Researcher: The target is an RNA polymerase sigma factor from Streptomyces, and the site is a mostly helical surface.

Target sequence: MTVGPPGVGTRDGDREESDARVIERSRDEPELFAVLYDRYADTVHRYAARRLGPEAAEDLMAETFVTAFQRRHTYDLERADARPWLFGIATNLVGRHRRAEARRFRALARLPAPVEHEEAVADRAVV

Starting nanobody: QVQLVESGGGLVQAGGSLRLSCAASGSTSGFYEEGWYRQAPGKERELVAAINNDGDINYADSVKGRFTISRDNAKNTVYLQMNSLKPEDTAVYYCNFLRINFRFRGSDFDNYWGKGTPVTVSS

A model of the two together, with the target as the first chain:
Amino acid sequence: MTVGPPGVGTRDGDREESDARVIERSRDEPELFAVLYDRYADTVHRYAARRLGPEAAEDLMAETFVTAFQRRHTYDLERADARPWLFGIATNLVGRHRRAEARRFRALARLPAPVEHEEAVADRAVV
Amino acid sequence: QVQLVESGGGLVQAGGSLRLSCAASGSTSGFYEEGWYRQAPGKERELVAAINNDGDINYADSVKGRFTISRDNAKNTVYLQMNSLKPEDTAVYYCNFLRINFRFRGSDFDNYWGKGTPVTVSS
Repeated sequence: MTVGPPGVGTRDGDREESDARVIERSRDEPELFAVLYDRYADTVHRYAARRLGPEAAEDLMAETFVTAFQRRHTYDLERADARPWLFGIATNLVGRHRRAEARRFRALARLPAPVEHEEAVADRAVV
Repeated sequence: QVQLVESGGGLVQAGGSLRLSCAASGSTSGFYEEGWYRQAPGKERELVAAINNDGDINYADSVKGRFTISRDNAKNTVYLQMNSLKPEDTAVYYCNFLRINFRFRGSDFDNYWGKGTPVTVSS
């Protein structure tokens, strides 16, 4: 068999298989969501690395795509381009990560108080 | 290593009800979505109902209001209550438990499918 492009006469992907079409198909065949991942994982990873640094980037990227996958059933199929949707998810997750980090730094900052009561309180509050 | 056992299918008259069950055994943690799919002869498999980690539920338009998906986490079991059945609901019903792992260098979908339970709705 000749190894040409699949469906050389036609291939839905070659004829503008939009992100919306991929997402729609993934509702019935979940593994097809990998096409959307393949399209945008590098771009989302770079975004996450720029915002949170390289050490958090992979986890943020993975969480973006898990969240997107779980929400694929409610995607607006009239939106052919999924990038605004993916980056909306990623931006929200960056914000959550930053707020969690800020809370952690504020808790640690109270440890150097003159009487060190914050360390004792923090230990008692850990459960 | 996940095994899925479906039950509850059979022959029922139009307007009747059935309850499908899908019990998971083995390594049963880490699933992001569970669902029921169906395939009628000569047709492609289609989603019927899905429930995700957040508890969000999605139904095919053709079953909305008649079918209810639910999950019992203690038993690792997913149910599909099918009411007001119609002849067009005739199909083999499959449960699906899904894990996903997205990594910078690729994605991995662990799809676990049941063997299917036939449902026939006679007019």

How do they meet?

Modeller: Numbering each chain sequentially, the binder's CDR3 sets F102 against target F33, Y37, A62, F65 and V66, and F109 against a patch including target A34 and F69. All structures and binding effects here come from computation, not measurement. Each round edits the template, the best binder so far.

Researcher: In which direction does G106S push binding?

Modeller: Nowhere; predicted binding stays put. This CDR3 position hydrogen-bonds to target Y37 through its backbone, which serine does too.

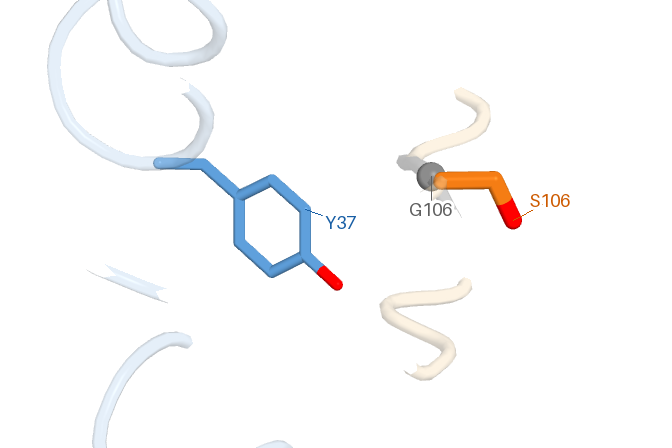
G106S near target Y37, with the old side chain gray, the new one orange and target residues blue. Only one of the repeated predictions is pictured each time, with dashes for its possible hydrogen bonds; a bond that most other predictions lack is treated as absent in the text.

Researcher: What is the expected affinity change for I100V?

Modeller: None to speak of. Valine is one carbon smaller but still gives CDR3 a hydrophobic contact with target F69.

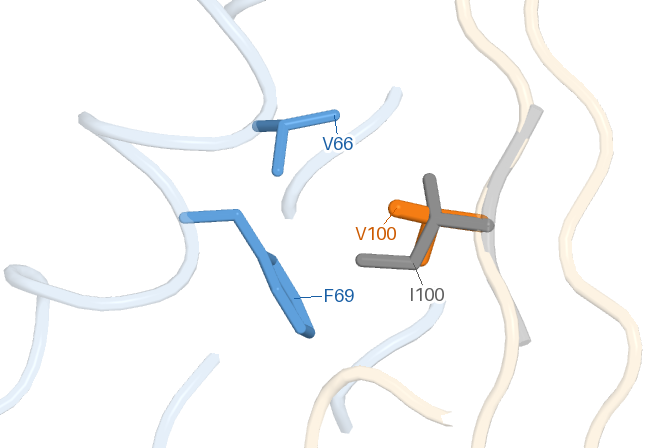
I100V with target V66 and F69.

Researcher: Can I order F104V without worrying about losing binding?

Modeller: Yes, binding is predicted to hold. This CDR3 residue keeps its backbone bond and contact with target E58. Its contact with target H45 goes, as does binder G106's bond to target Y37, so both appear dispensable.

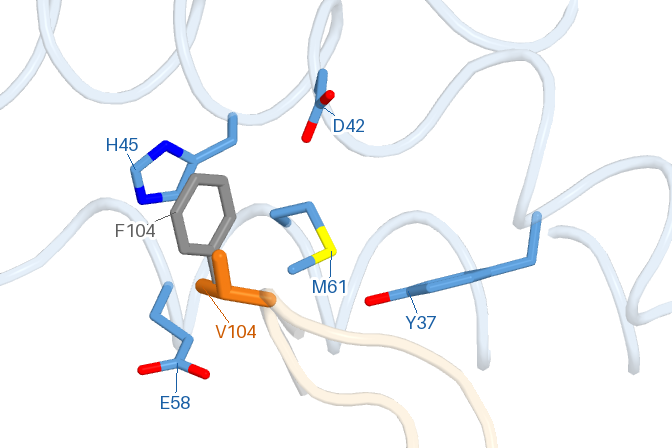
F104V with target Y37, H45 and E58.

Researcher: Is E33S better, worse or the same as the template?

Modeller: Worse, as modelled. The CDR1 glutamate forms a salt bridge with target R72, whereas short, neutral serine only grazes target F69. Losing the charge pair probably explains the drop.

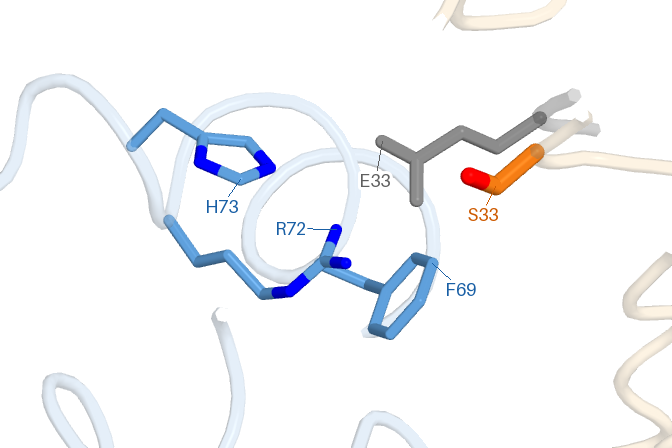
E33S with target F69, R72 and H73.

Researcher: Which way does G106M move binding?

Modeller: Neither way, in the prediction. The backbone bond to target Y37 survives, and the long side chain finds no new partner.

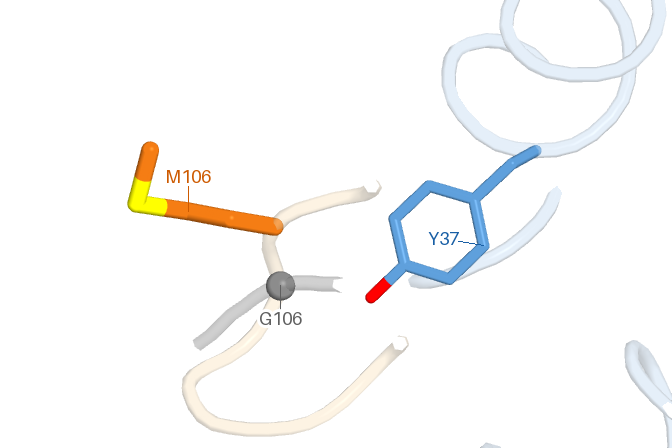
G106M beside target Y37.

Researcher: What affinity change is expected from R103L, F104N, R105L and G106W together?

Modeller: A decrease. This CDR3 stretch loses its backbone bonds to target Y37 and E58, leaving only glancing contacts. The loop may have shifted, but no single edit can be blamed.

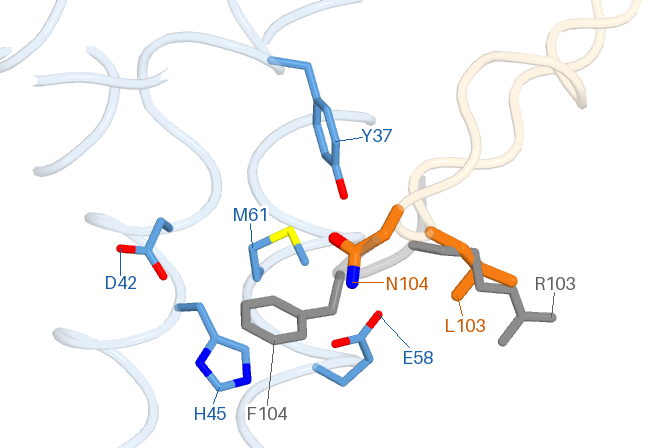
F104N and R103L with target Y37, H45 and E58.

Researcher: Can I order D56G without losing binding?

Modeller: Yes, binding is predicted to improve, and this becomes the template. Neither residue at this CDR2 position contacts the target steadily, but binder E33 now leans on target F69, and binder N53 hydrogen-bonds to target Q70. Glycine's flexibility, or the removed charge, may let neighbouring residues settle closer.

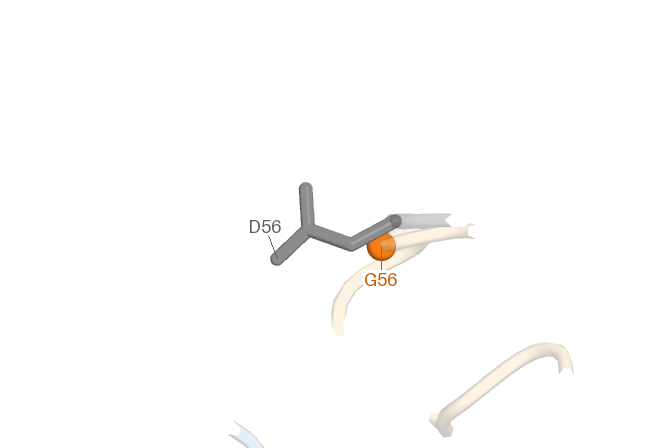
D56G, with no target residue near enough to draw.

Researcher: Is F104P better, worse or the same?

Modeller: The same, as computed, so it is not kept. Proline still rests against target E58 but has no amide hydrogen to donate, and the backbone bond disappears. Binder G106 also loses its bond to target Y37.

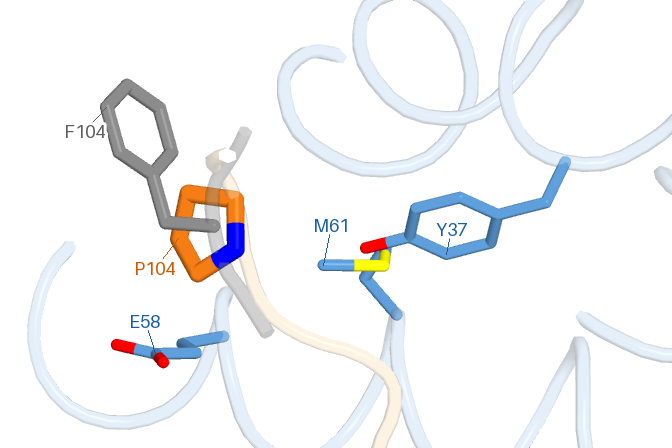
F104P with target Y37, E58 and M61.

Researcher: In which direction does Y32H push binding?

Modeller: Upward, in the prediction, and it joins D56G in the template. This CDR1 residue trades contact with target V66 for a backbone hydrogen bond to target Q70, perhaps because the smaller ring lets the main chain approach. Meanwhile, binder N111 gains packing against target E31, and binder F109 leaves target P30.

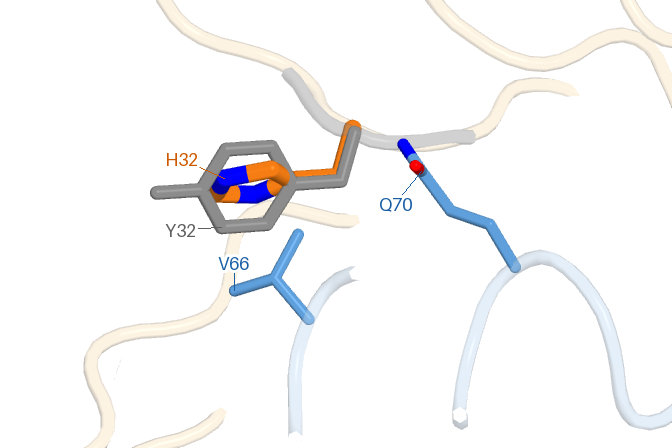
Y32H with target V66 and Q70.

Researcher: What is the expected affinity change for I100V on this template?

Modeller: Essentially none, so isoleucine stays. Valine keeps the contact with target F69, which gains binder F102 and F109 as partners while losing binder E33. Binder N111 loses its packing against target E31. These shifts may cancel out.

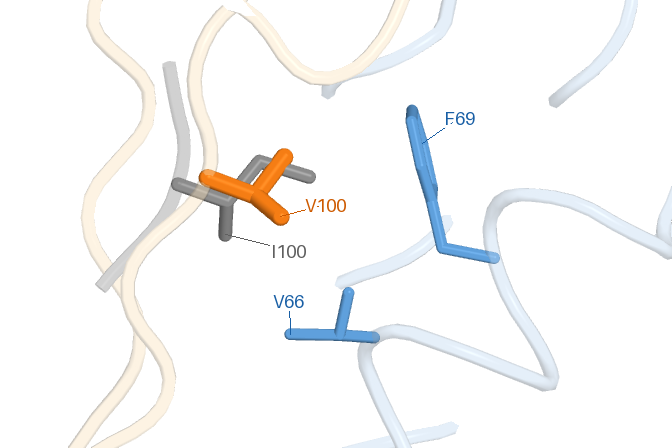
I100V beside target V66 and F69.

Researcher: Can I safely order E33G, N96L, R103K and N111Q together?

Modeller: No, predicted binding falls sharply. Glycine gives up the salt bridge to target R72, a hydrogen bond to target H73 and contact with target F69. The other edits, all in CDR3, preserve their contacts. Given E33S, I suspect E33G, though this round does not isolate it.

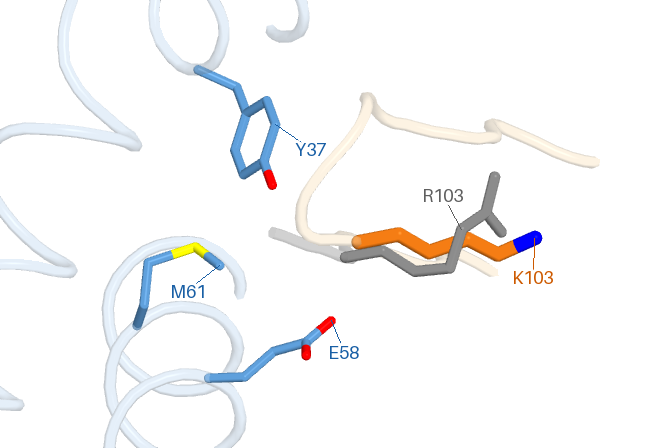
R103K with target Y37, E58 and M61.

Researcher: How does the combination of I100R, F102L, S107L and F109G compare with the template?

Modeller: It is predicted to be far worse, and the binder cannot be placed reliably, so there are no new contacts to read. Plausibly, removing both phenylalanine rings and putting a charge beside target F69 undoes CDR3's hydrophobic fit.

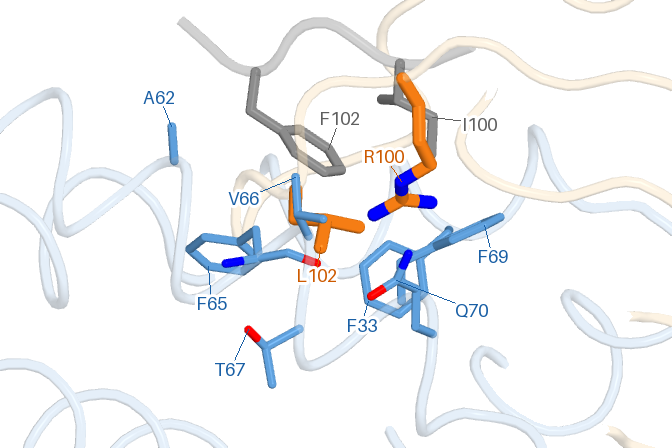
F102L and I100R, overlaid on the template's pose, with target F33, F65, V66 and F69.

Researcher: Which way does N53S push binding?

Modeller: Nowhere, as modelled. Serine's hydroxyl can stand in for the amide, and CDR2 keeps its hydrogen bond to target Q70.

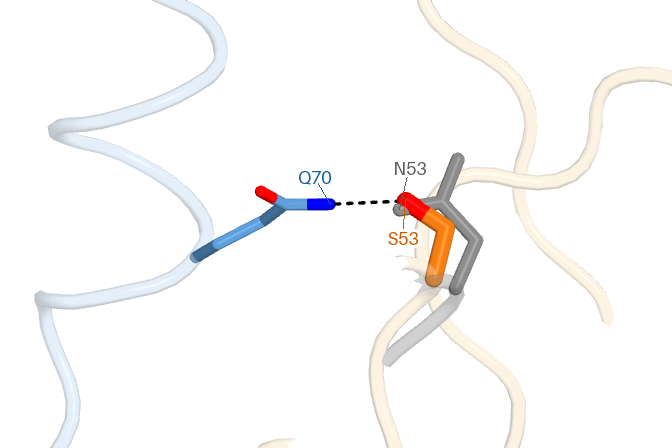
N53S beside target Q70.

Researcher: What affinity change should I expect from N111Q alone?

Modeller: None of note is predicted, so the template stands. The longer amide keeps the hydrogen bond to target E31 and reaches target P30, while binder F109 gains target P30, F33 and F69. Extra contacts need not bring a benefit.

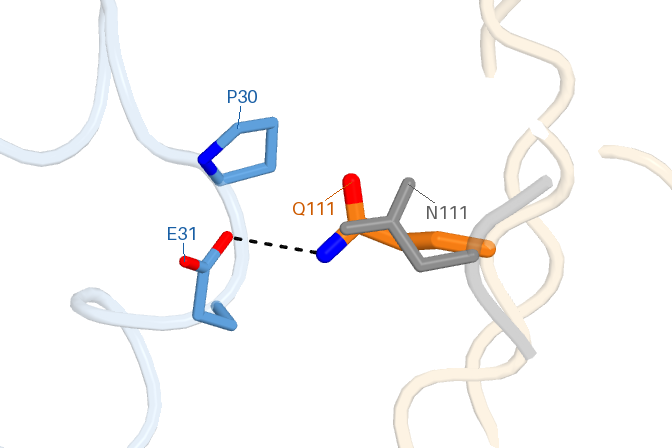
N111Q with target P30 and E31.

Researcher: Can I order I100V, F104P, G106S and N111Q together without losing binding?

Modeller: Yes, binding is expected to improve, and all four enter the template. V100 stays on target F69, and P104 and S106 give up their backbone bonds to target E58 and Y37. Binder Q111 and F109 gain the same contacts as with N111Q alone. Each edit was neutral singly, some on earlier templates. Proline might stiffen the loop in a shape that suits the others, but the contacts do not explain the gain.

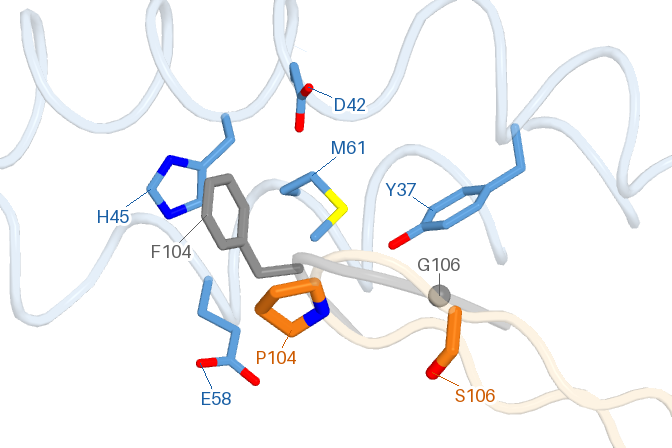
F104P and G106S with target Y37, H45 and E58.

Researcher: Is R103Y better, worse or the same as that template?

Modeller: The same, by prediction, so arginine stays. The bond to target Y37 comes from the backbone, and tyrosine preserves it.

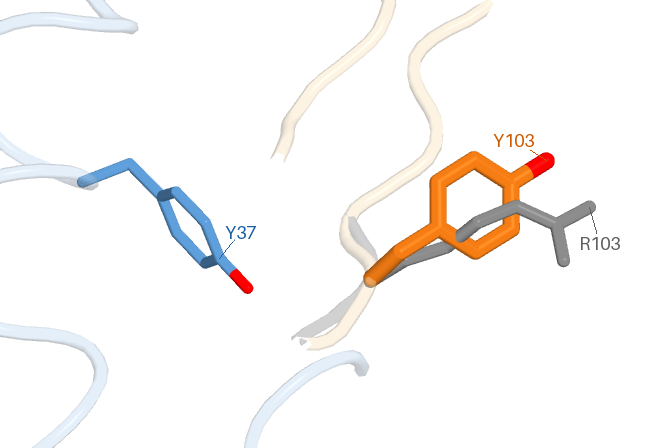
R103Y beside target Y37.

Researcher: In which direction do E33W, V100W, F102W and P104H together push binding?

Modeller: Steeply downward, in the prediction, with no trustworthy bound arrangement to inspect. Tryptophan cannot replace the salt bridge to target R72, and bulky rings may overcrowd the surface around target F65 and F69. The individual effects cannot be separated.

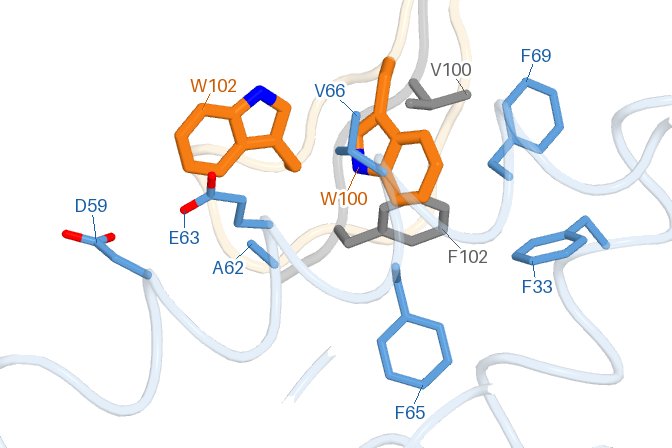
F102W and V100W, overlaid on the template's pose, with target F33, F65, V66 and F69.

Researcher: Which design is best overall?

Modeller: The one carrying Y32H, D56G, I100V, F104P, G106S and N111Q. It is predicted to bind far better than the start, with a confidently modelled interface.

Final sequence: QVQLVESGGGLVQAGGSLRLSCAASGSTSGFHEEGWYRQAPGKERELVAAINNDGGINYADSVKGRFTISRDNAKNTVYLQMNSLKPEDTAVYYCNFLRVNFRPRSSDFDQYWGKGTPVTVSS

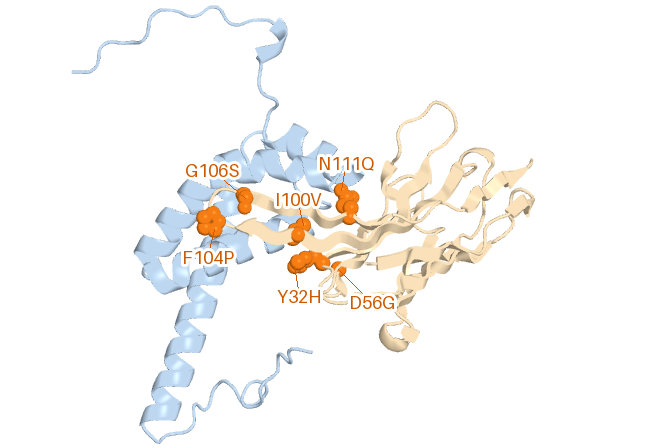
The final complex, with the target pale blue, the binder pale orange and side chains changed from the start as orange spheres.

Researcher: What does this target want from a binder?

Modeller: The predictions favor a hydrophobic centre with polar partners around it. Binder F102 and F109 cover the patch around target F33, although neither was edited alone, while binder L98 and isoleucine or valine at 100 meet target F69. Around them, keep glutamate at binder 33 for target R72 and H73, histidine at binder 32 and a small polar residue at 53 for target Q70, and an amide at binder 111 for target E31. Glycine at binder 56 seems to help indirectly.

Binder positions 103, 104 and 106 tolerate single edits, and proline at 104 with serine at 106 belongs to the favored combination. The predictions argue against replacing that whole stretch at once, removing the glutamate, or drastically changing size or charge at several central positions together.